# Side-chain replacements in a nanobody against a nucleotidyltransferase domain

Our target was a bacterial nucleotidyltransferase domain-containing protein: MKDTGLSVATINILVEAFSKYPEIDDVILYGSRAKGNYTSRSDIDLVVKGIISRHIISKILLDLDDSDILYSVDLQSYNDLKNQELIDHIDRVGIVLYKK

Our starting nanobody, numbered sequentially along its chain, was: QVQLVESGGSLVQPGGSLRLSCAASGRTSNILIMGWFRQAPGKEREFVAAISLQDDDTNYADSAKGRFTLSRDNTKNTVYLQMNSLKPDDTAVYYCAAMRSYLYTDEPENYNYWGQGTQVTVSS

Co-folded model of the target and the binder:
Amino acid sequence: MKDTGLSVATINILVEAFSKYPEIDDVILYGSRAKGNYTSRSDIDLVVKGIISRHIISKILLDLDDSDILYSVDLQSYNDLKNQELIDHIDRVGIVLYKK
Amino acid sequence: QVQLVESGGSLVQPGGSLRLSCAASGRTSNILIMGWFRQAPGKEREFVAAISLQDDDTNYADSAKGRFTLSRDNTKNTVYLQMNSLKPDDTAVYYCAAMRSYLYTDEPENYNYWGQGTQVTVSS
């Protein structure tokens, strides 16, 4: 599997948090961890696909804040993205961590 | 709903080769990883190999490394397990499995879908 610098325990925490919300279709890792050029302090950059409200984003972030996750999580809805270079990056090198 | 169908299991001599196939059908767009497990009589089901359908990255059990190769066709709905240098200890029912999450590939409880199995027998 690709080297994201994330333990399987960390991925399990993420997957469990997202799996609670049927509005989420896909959870995609992007950024340095998806490219393999992360550092030990790199954030977990996530985008979700689906019919996602800001309320759902906030709930997931609260759940992750209460978890044993050691990293800062950046979470956005794919449909809210406006930067085409970021969209192209996600489409090209994003790693799907979970599908509903 | 995903259905997995294995084929290619047979009786072979030690040192021989077999190619197993697993065809996935149904709602296959949500499959992230496909894998092979095996179970000999009286033993627990054990991991053999897995492949990520996103990038063809593979993971092999120590018992399979160097002898078994996972690949898939260009449709990404069929995976193949090429088994070379077969030994009597490889005798088992081989199961195809698939999962929707990027989780431990060697843990059977992580897999959402399972085939019915295909028998491989290696006998002199």

Every structure and outcome here was computed rather than measured, so experiments might tell a different story.

## Trial 1: Q54D

For Q54D, the predicted verdict was a greatly impaired binder. In the starting design, our first template, Gln54 of CDR2 lay against the target's strand residue Val96 and hydrogen-bonded to its backbone. Aspartate is shorter, charged and unable to donate that kind of bond, which may explain why the variant had no reliable pose.

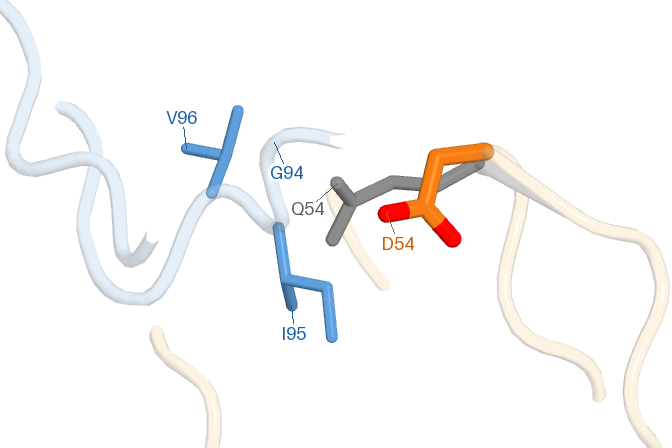
Q54D on the template's pose, with the old side chain gray, the new one orange and target Gly94, Ile95 and Val96 blue. Only one of the repeated predictions is pictured each time, with dashes for its possible hydrogen bonds; the text counts only contacts that most of the models share.

## Trial 2: N30S

N30S was predicted to make little difference to binding. Asn30 in CDR1 rested against target Lys99, whereas serine only grazed Lys99 and Lys100. Elsewhere, binder Ser52 and Asp57 stopped packing against target Met1, and Asp57 lost its hydrogen bond to target Lys2. Those contacts seemed dispensable, but the template stayed unchanged.

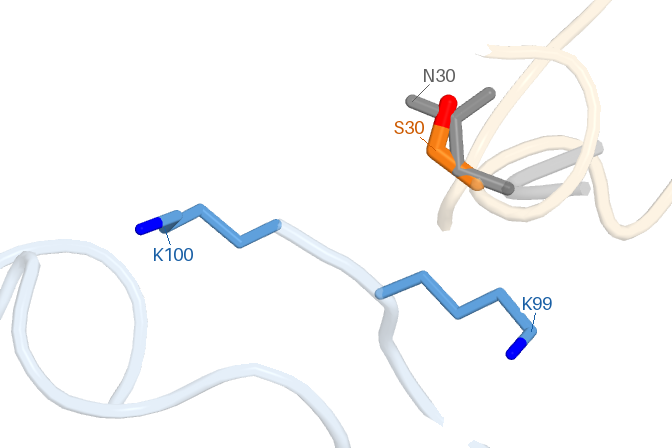
N30S beside target Lys99 and Lys100.

## Trial 3: D57Y

The expected effect of D57Y on affinity was strongly detrimental. Asp57 in CDR2 hydrogen-bonded to the backbone of target Met1 and Lys2, while the tyrosine variant could not be placed with confidence. A compact hydrogen-bond acceptor may suit this chain end better than a bulky ring.

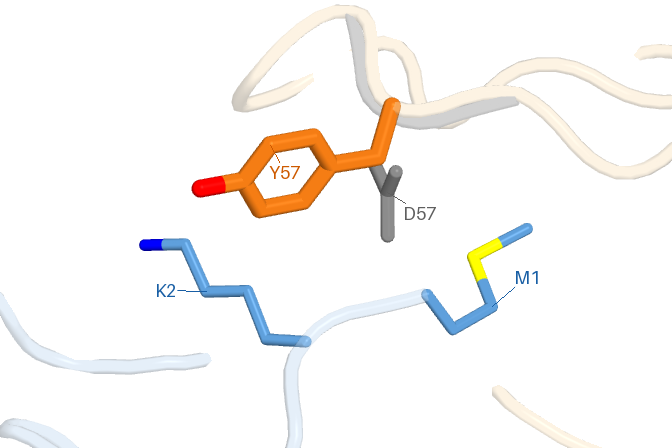
D57Y on the template's pose, near target Met1 and Lys2.

## Trial 4: Q54F and R100L

Together, Q54F and R100L made predicted binding much weaker, and the pose became uncertain. Phenylalanine could not reproduce the hydrogen bond from Gln54 to target Val96. Arg100 in CDR3 had paired with target Lys99 through backbone atoms, which leucine also has. That cast suspicion on Q54F, though neither replacement was tested alone.

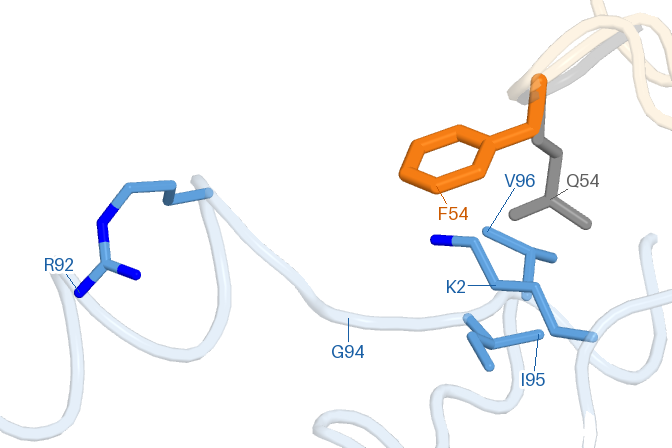
Q54F on the template's pose, near target Arg92, Ile95 and Val96.

## Trial 5: N30W

For N30W, the computed verdict was a far poorer binder. The contact between Asn30 and target Lys99 gave way to an unreliable pose. Since serine had been tolerated, the likelier problem was tryptophan's bulk rather than the loss of asparagine.

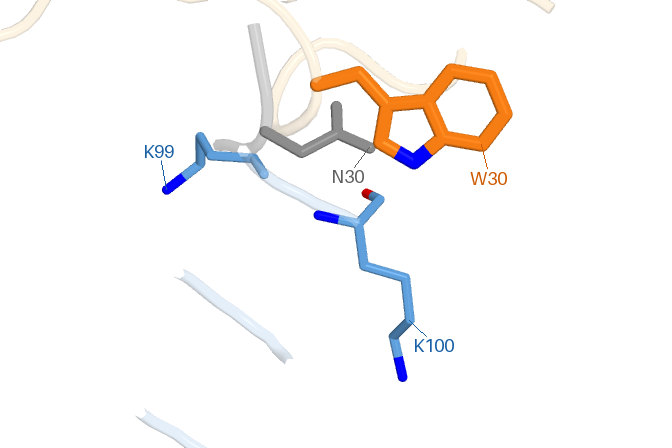
N30W beside target Lys99 and Lys100.

## Trial 6: N30Y

N30Y was expected to impair binding severely. Again a ring replaced the small amide beside target Lys99, and again no convincing pose emerged. Aromatic rings can lie favorably along lysine, but this position apparently could not accommodate one.

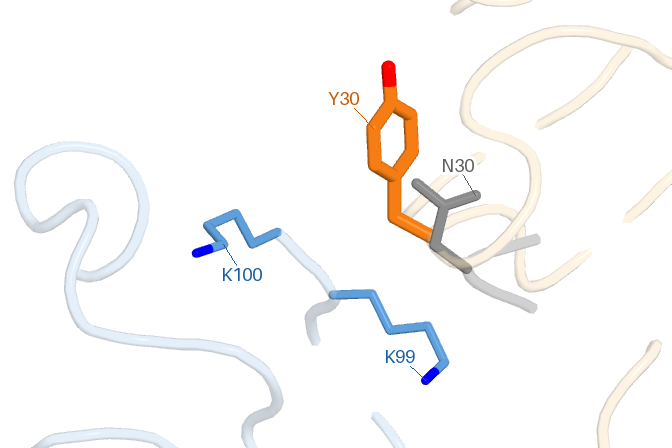
N30Y beside target Lys99 and Lys100.

## Trial 7: L103F

The predicted effect of L103F was detrimental, though less so than the earlier losses. Leu103 in CDR3 sat against Ile11 on a target helix, and phenylalanine's placement was uncertain. Both side chains are hydrophobic, so shape presumably mattered.

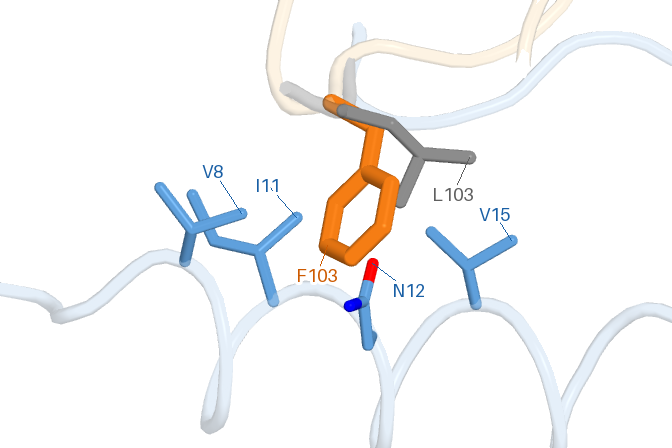
L103F on the template's pose, near target Val8, Ile11 and Val15.

## Trial 8: D55G

D55G made modelled binding much weaker. Asp55 in CDR2 formed a salt bridge with target Lys2, and the glycine variant had no dependable pose. Losing the charge, loosening the loop, or both could have been responsible.

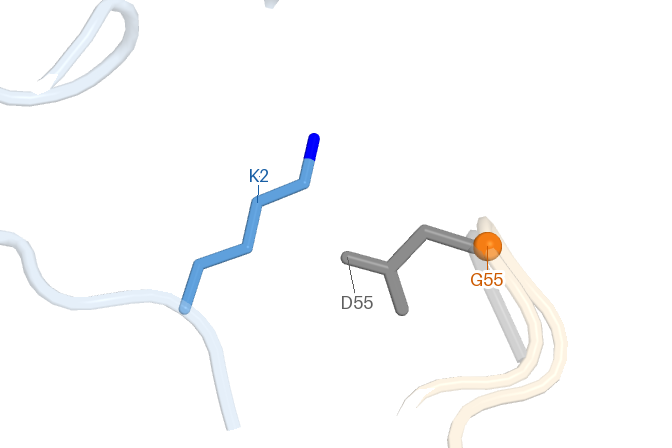
D55G on the template's pose, near target Lys2.

## Trial 9: R100Y and S101V

For R100Y with S101V, the predicted verdict was a greatly improved binder, and it became the template. Tyr100 gave up the backbone hydrogen bond to target Lys99 and only brushed that strand. But where Ser101 had skimmed the target, Val101 packed against Val15 of the helix. A branched nonpolar side chain plausibly suited that surface, although the credit belonged to the pair.

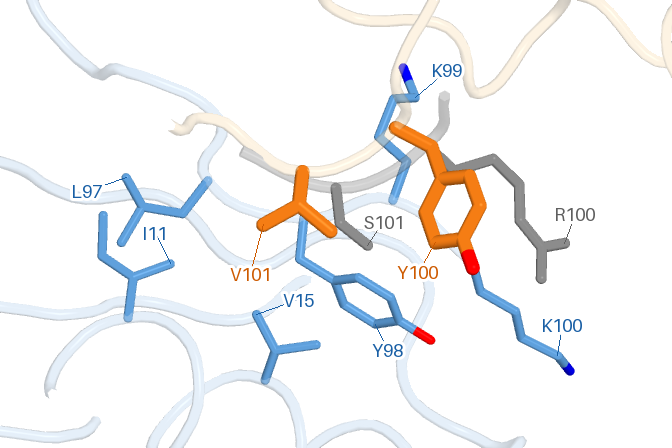
R100Y and S101V near target Ile11, Val15, Leu97, Tyr98 and Lys99.

## Trial 10: S29Y and L32K

S29Y with L32K was predicted to damage binding badly, and no clear pose remained. In CDR1, Ser29 had hardly reached target Lys99, but Leu32 lay across target Val96, Leu97 and Lys99. Lysine would bring a positive charge to a largely nonpolar patch beside another lysine. The added tyrosine might also have hurt.

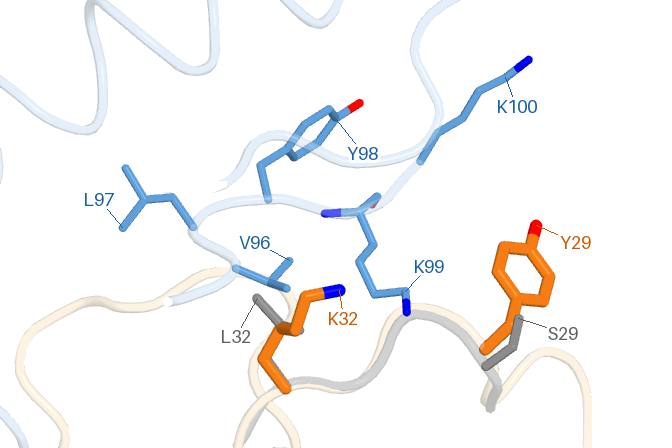
S29Y and L32K on the template's pose, near target Val96 through Lys100.

## Trial 11: Q54F and V101G

The expected effect of Q54F with V101G was highly detrimental, leaving the pose in doubt. The pair removed both the amide that bonded to target Val96 and the side chain that covered target Val15. Either loss could have mattered.

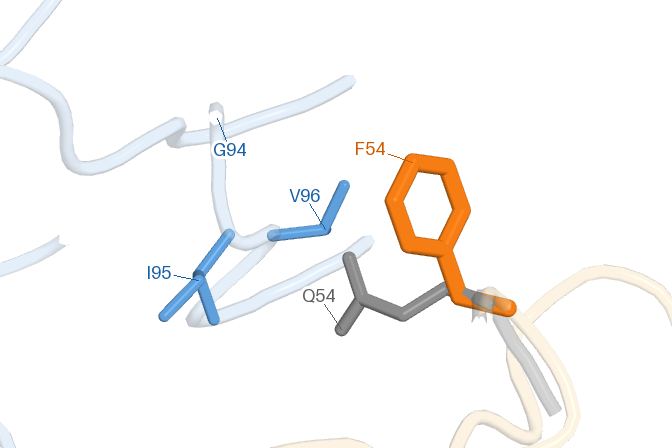
Q54F on the template's pose, near target Gly94, Ile95 and Val96.

## Trial 12: Y102Q

Y102Q made predicted binding far weaker. Consider what Tyr102 in CDR3 had been doing: it packed against target Met1, Ile95 and Leu97, hydrogen-bonded to the Lys2 backbone, and paired its own backbone with that of Leu97. Glutamine, which gave no trustworthy pose, can hydrogen-bond but presumably lacked the broad surface needed to bridge the target's N-terminus and strand.

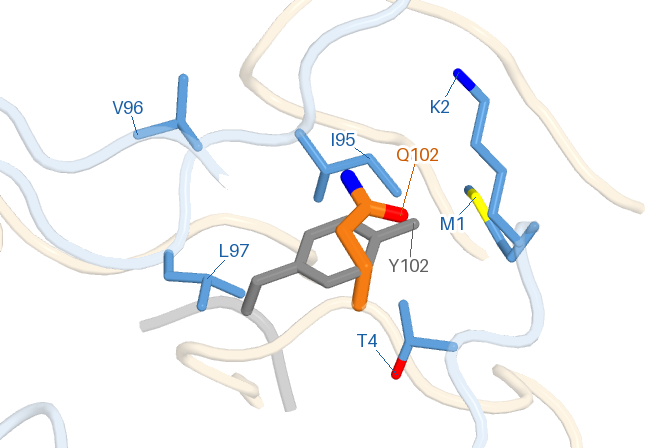
Y102Q among target Met1, Lys2, Ile95 and Leu97.

## Trial 13: S29G and S52G

For S29G with S52G, the computed verdict was a severely impaired binder. Binder position 29 still grazed target Lys99, while position 52 slipped from packing against target Met1 to a glancing touch. Such small changes did not explain the loss, though two glycines may have made the loops too flexible.

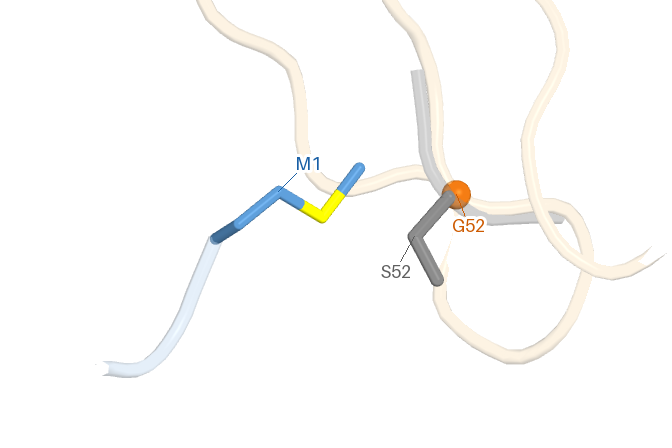
S52G beside target Met1.

## Trial 14: M99L and D106Y

M99L with D106Y was predicted to improve binding, and both entered the template. Neither CDR3 position held a steady contact with the target, before or after. Instead, binder Asn59 gained a hydrogen bond to the backbone of target Met1, and binder Tyr104 took over from Thr105 in packing against it. The benefit was presumably indirect, perhaps through loop shape.

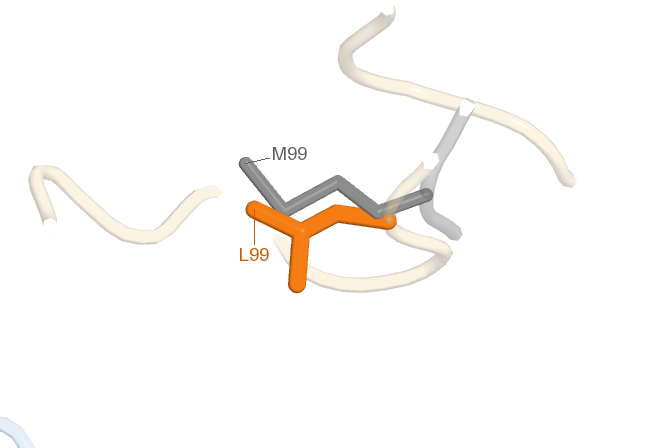
M99L, with no target residue close enough to draw.

## Trial 15: N59L

The expected effect of N59L on affinity was beneficial, and it was carried forward. Leucine surrendered the new hydrogen bond but kept packing against target Met1, plausibly a good match between two nonpolar side chains. Meanwhile, binder Thr58 gained a backbone-to-backbone hydrogen bond with Met1, and binder Gln54 and Tyr104 picked up packing against target Ile95 and Lys2, respectively.

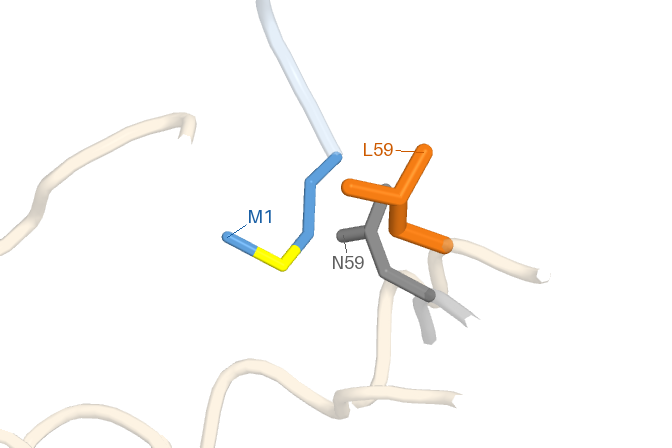
N59L beside target Met1.

## Trial 16: A50Y

A50Y made computed binding much weaker. Ala50 in CDR2 only just reached target Met1, and the tyrosine variant found no secure pose. With several binder residues already around that methionine, there may have been no room for a ring.

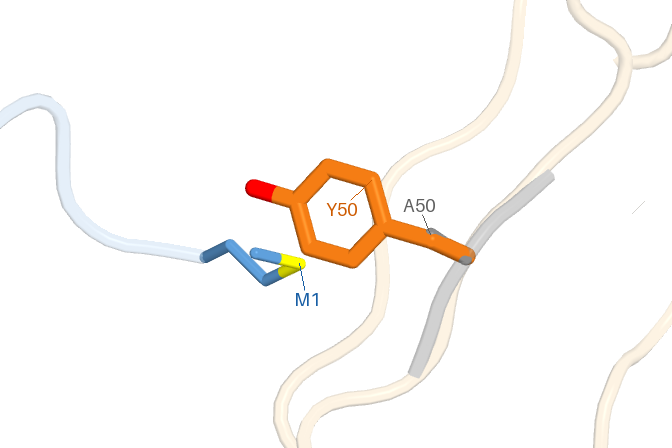
A50Y on the template's pose, near target Met1.

## Trial 17: Y100D and N110L

For Y100D with N110L, the predicted verdict was a much poorer binder, with an unresolved pose. Tyr100 had lightly touched target Leu97 and Tyr98, and Asn110 had rested against target Val8. A negative charge near that nonpolar stretch of strand, or a disturbed CDR3, might have been to blame, but the contacts could not settle it.

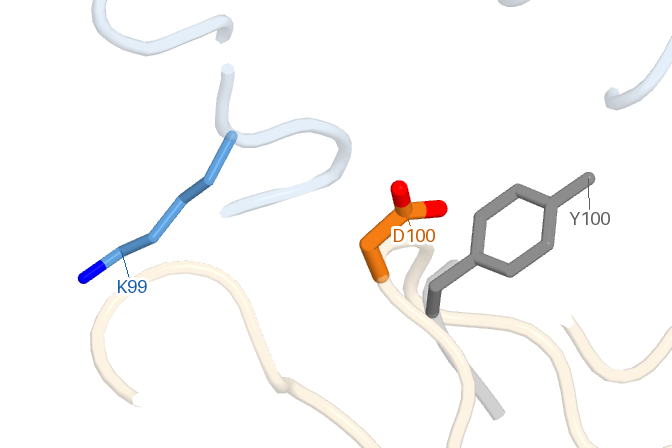
Y100D beside target Lys99.

## Trial 18: D57P and Y102F

D57P with Y102F was expected to impair binding greatly, and the complex could not be reliably modelled. Phenylalanine kept the ring of Tyr102 but lacked the hydroxyl that bonded to target Lys2. Proline removed the carboxylate that bonded to target Met1 and would also constrain CDR2. The cost of losing the hydroxyl alone therefore remained unknown.

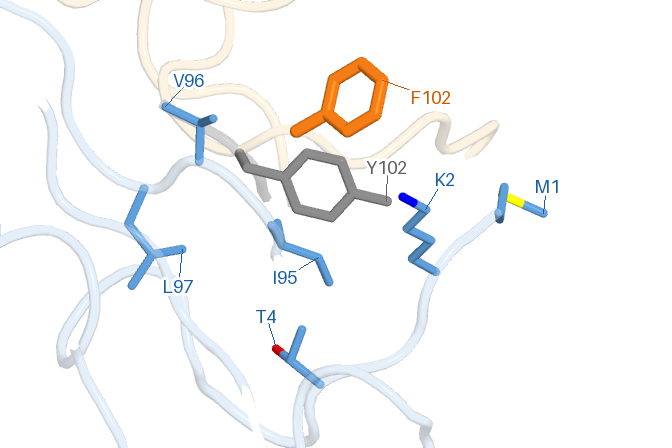
Y102F among target Met1, Lys2, Thr4, Ile95 and Leu97.

## Trial 19: N30Q and Y102N

The predicted effect of N30Q with Y102N was strongly detrimental, again without a credible pose. Glutamine lengthened the side chain beside target Lys99, while asparagine removed the ring spanning target Met1, Thr4, Ile95 and Leu97. The Y102Q result made the missing ring the likelier cause, without clearing N30Q.

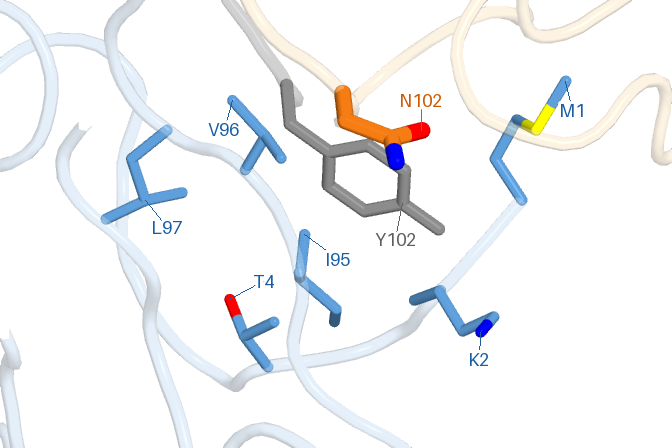
Y102N among target Met1, Lys2, Thr4, Ile95 and Leu97.

## The resulting design

The best design came from trial 15. It carried N59L, M99L, R100Y, S101V and D106Y, had a confidently modelled interface, and was predicted to bind far better than the start.

Its sequence was: QVQLVESGGSLVQPGGSLRLSCAASGRTSNILIMGWFRQAPGKEREFVAAISLQDDDTLYADSAKGRFTLSRDNTKNTVYLQMNSLKPDDTAVYYCAALYVYLYTYEPENYNYWGQGTQVTVSS

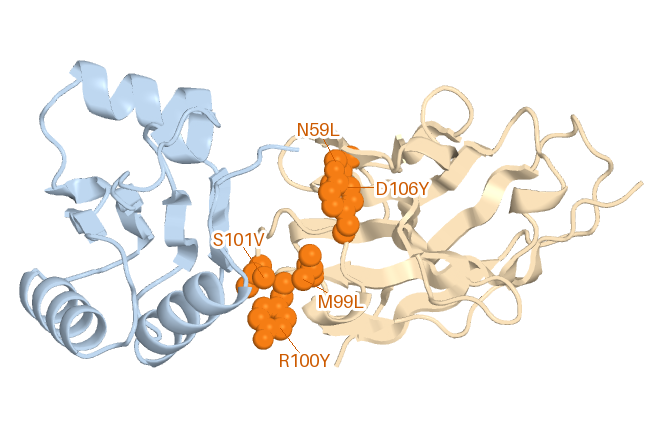
The final complex, with the target pale blue, the binder pale orange and the side chains that differ from the start as orange spheres.

So what did this target want? The predictions favored a binder that held its N-terminus, strand and helix together, with binder Tyr102 bridging the first two. Around target Met1, they favored hydrophobic packing from binder Ile33, Leu59 and Tyr104, plus hydrogen bonds to its backbone from Asp57 and Thr58. Along the strand, they favored the binder's nonpolar Leu32, hydrogen-bonding Gln54 and a small polar residue at position 30. At the helix, they favored aliphatic side chains: binder Val101 ended up against target Ile11, while binder Leu103 joined Asn110 against target Val8.

The predictions disfavored aromatic rings at binder positions 30, 50, 57 and 103, aspartate at 54, and an amide in place of Tyr102. They also disfavored every variant that added glycine to a binding loop, even where the original side chain made little contact.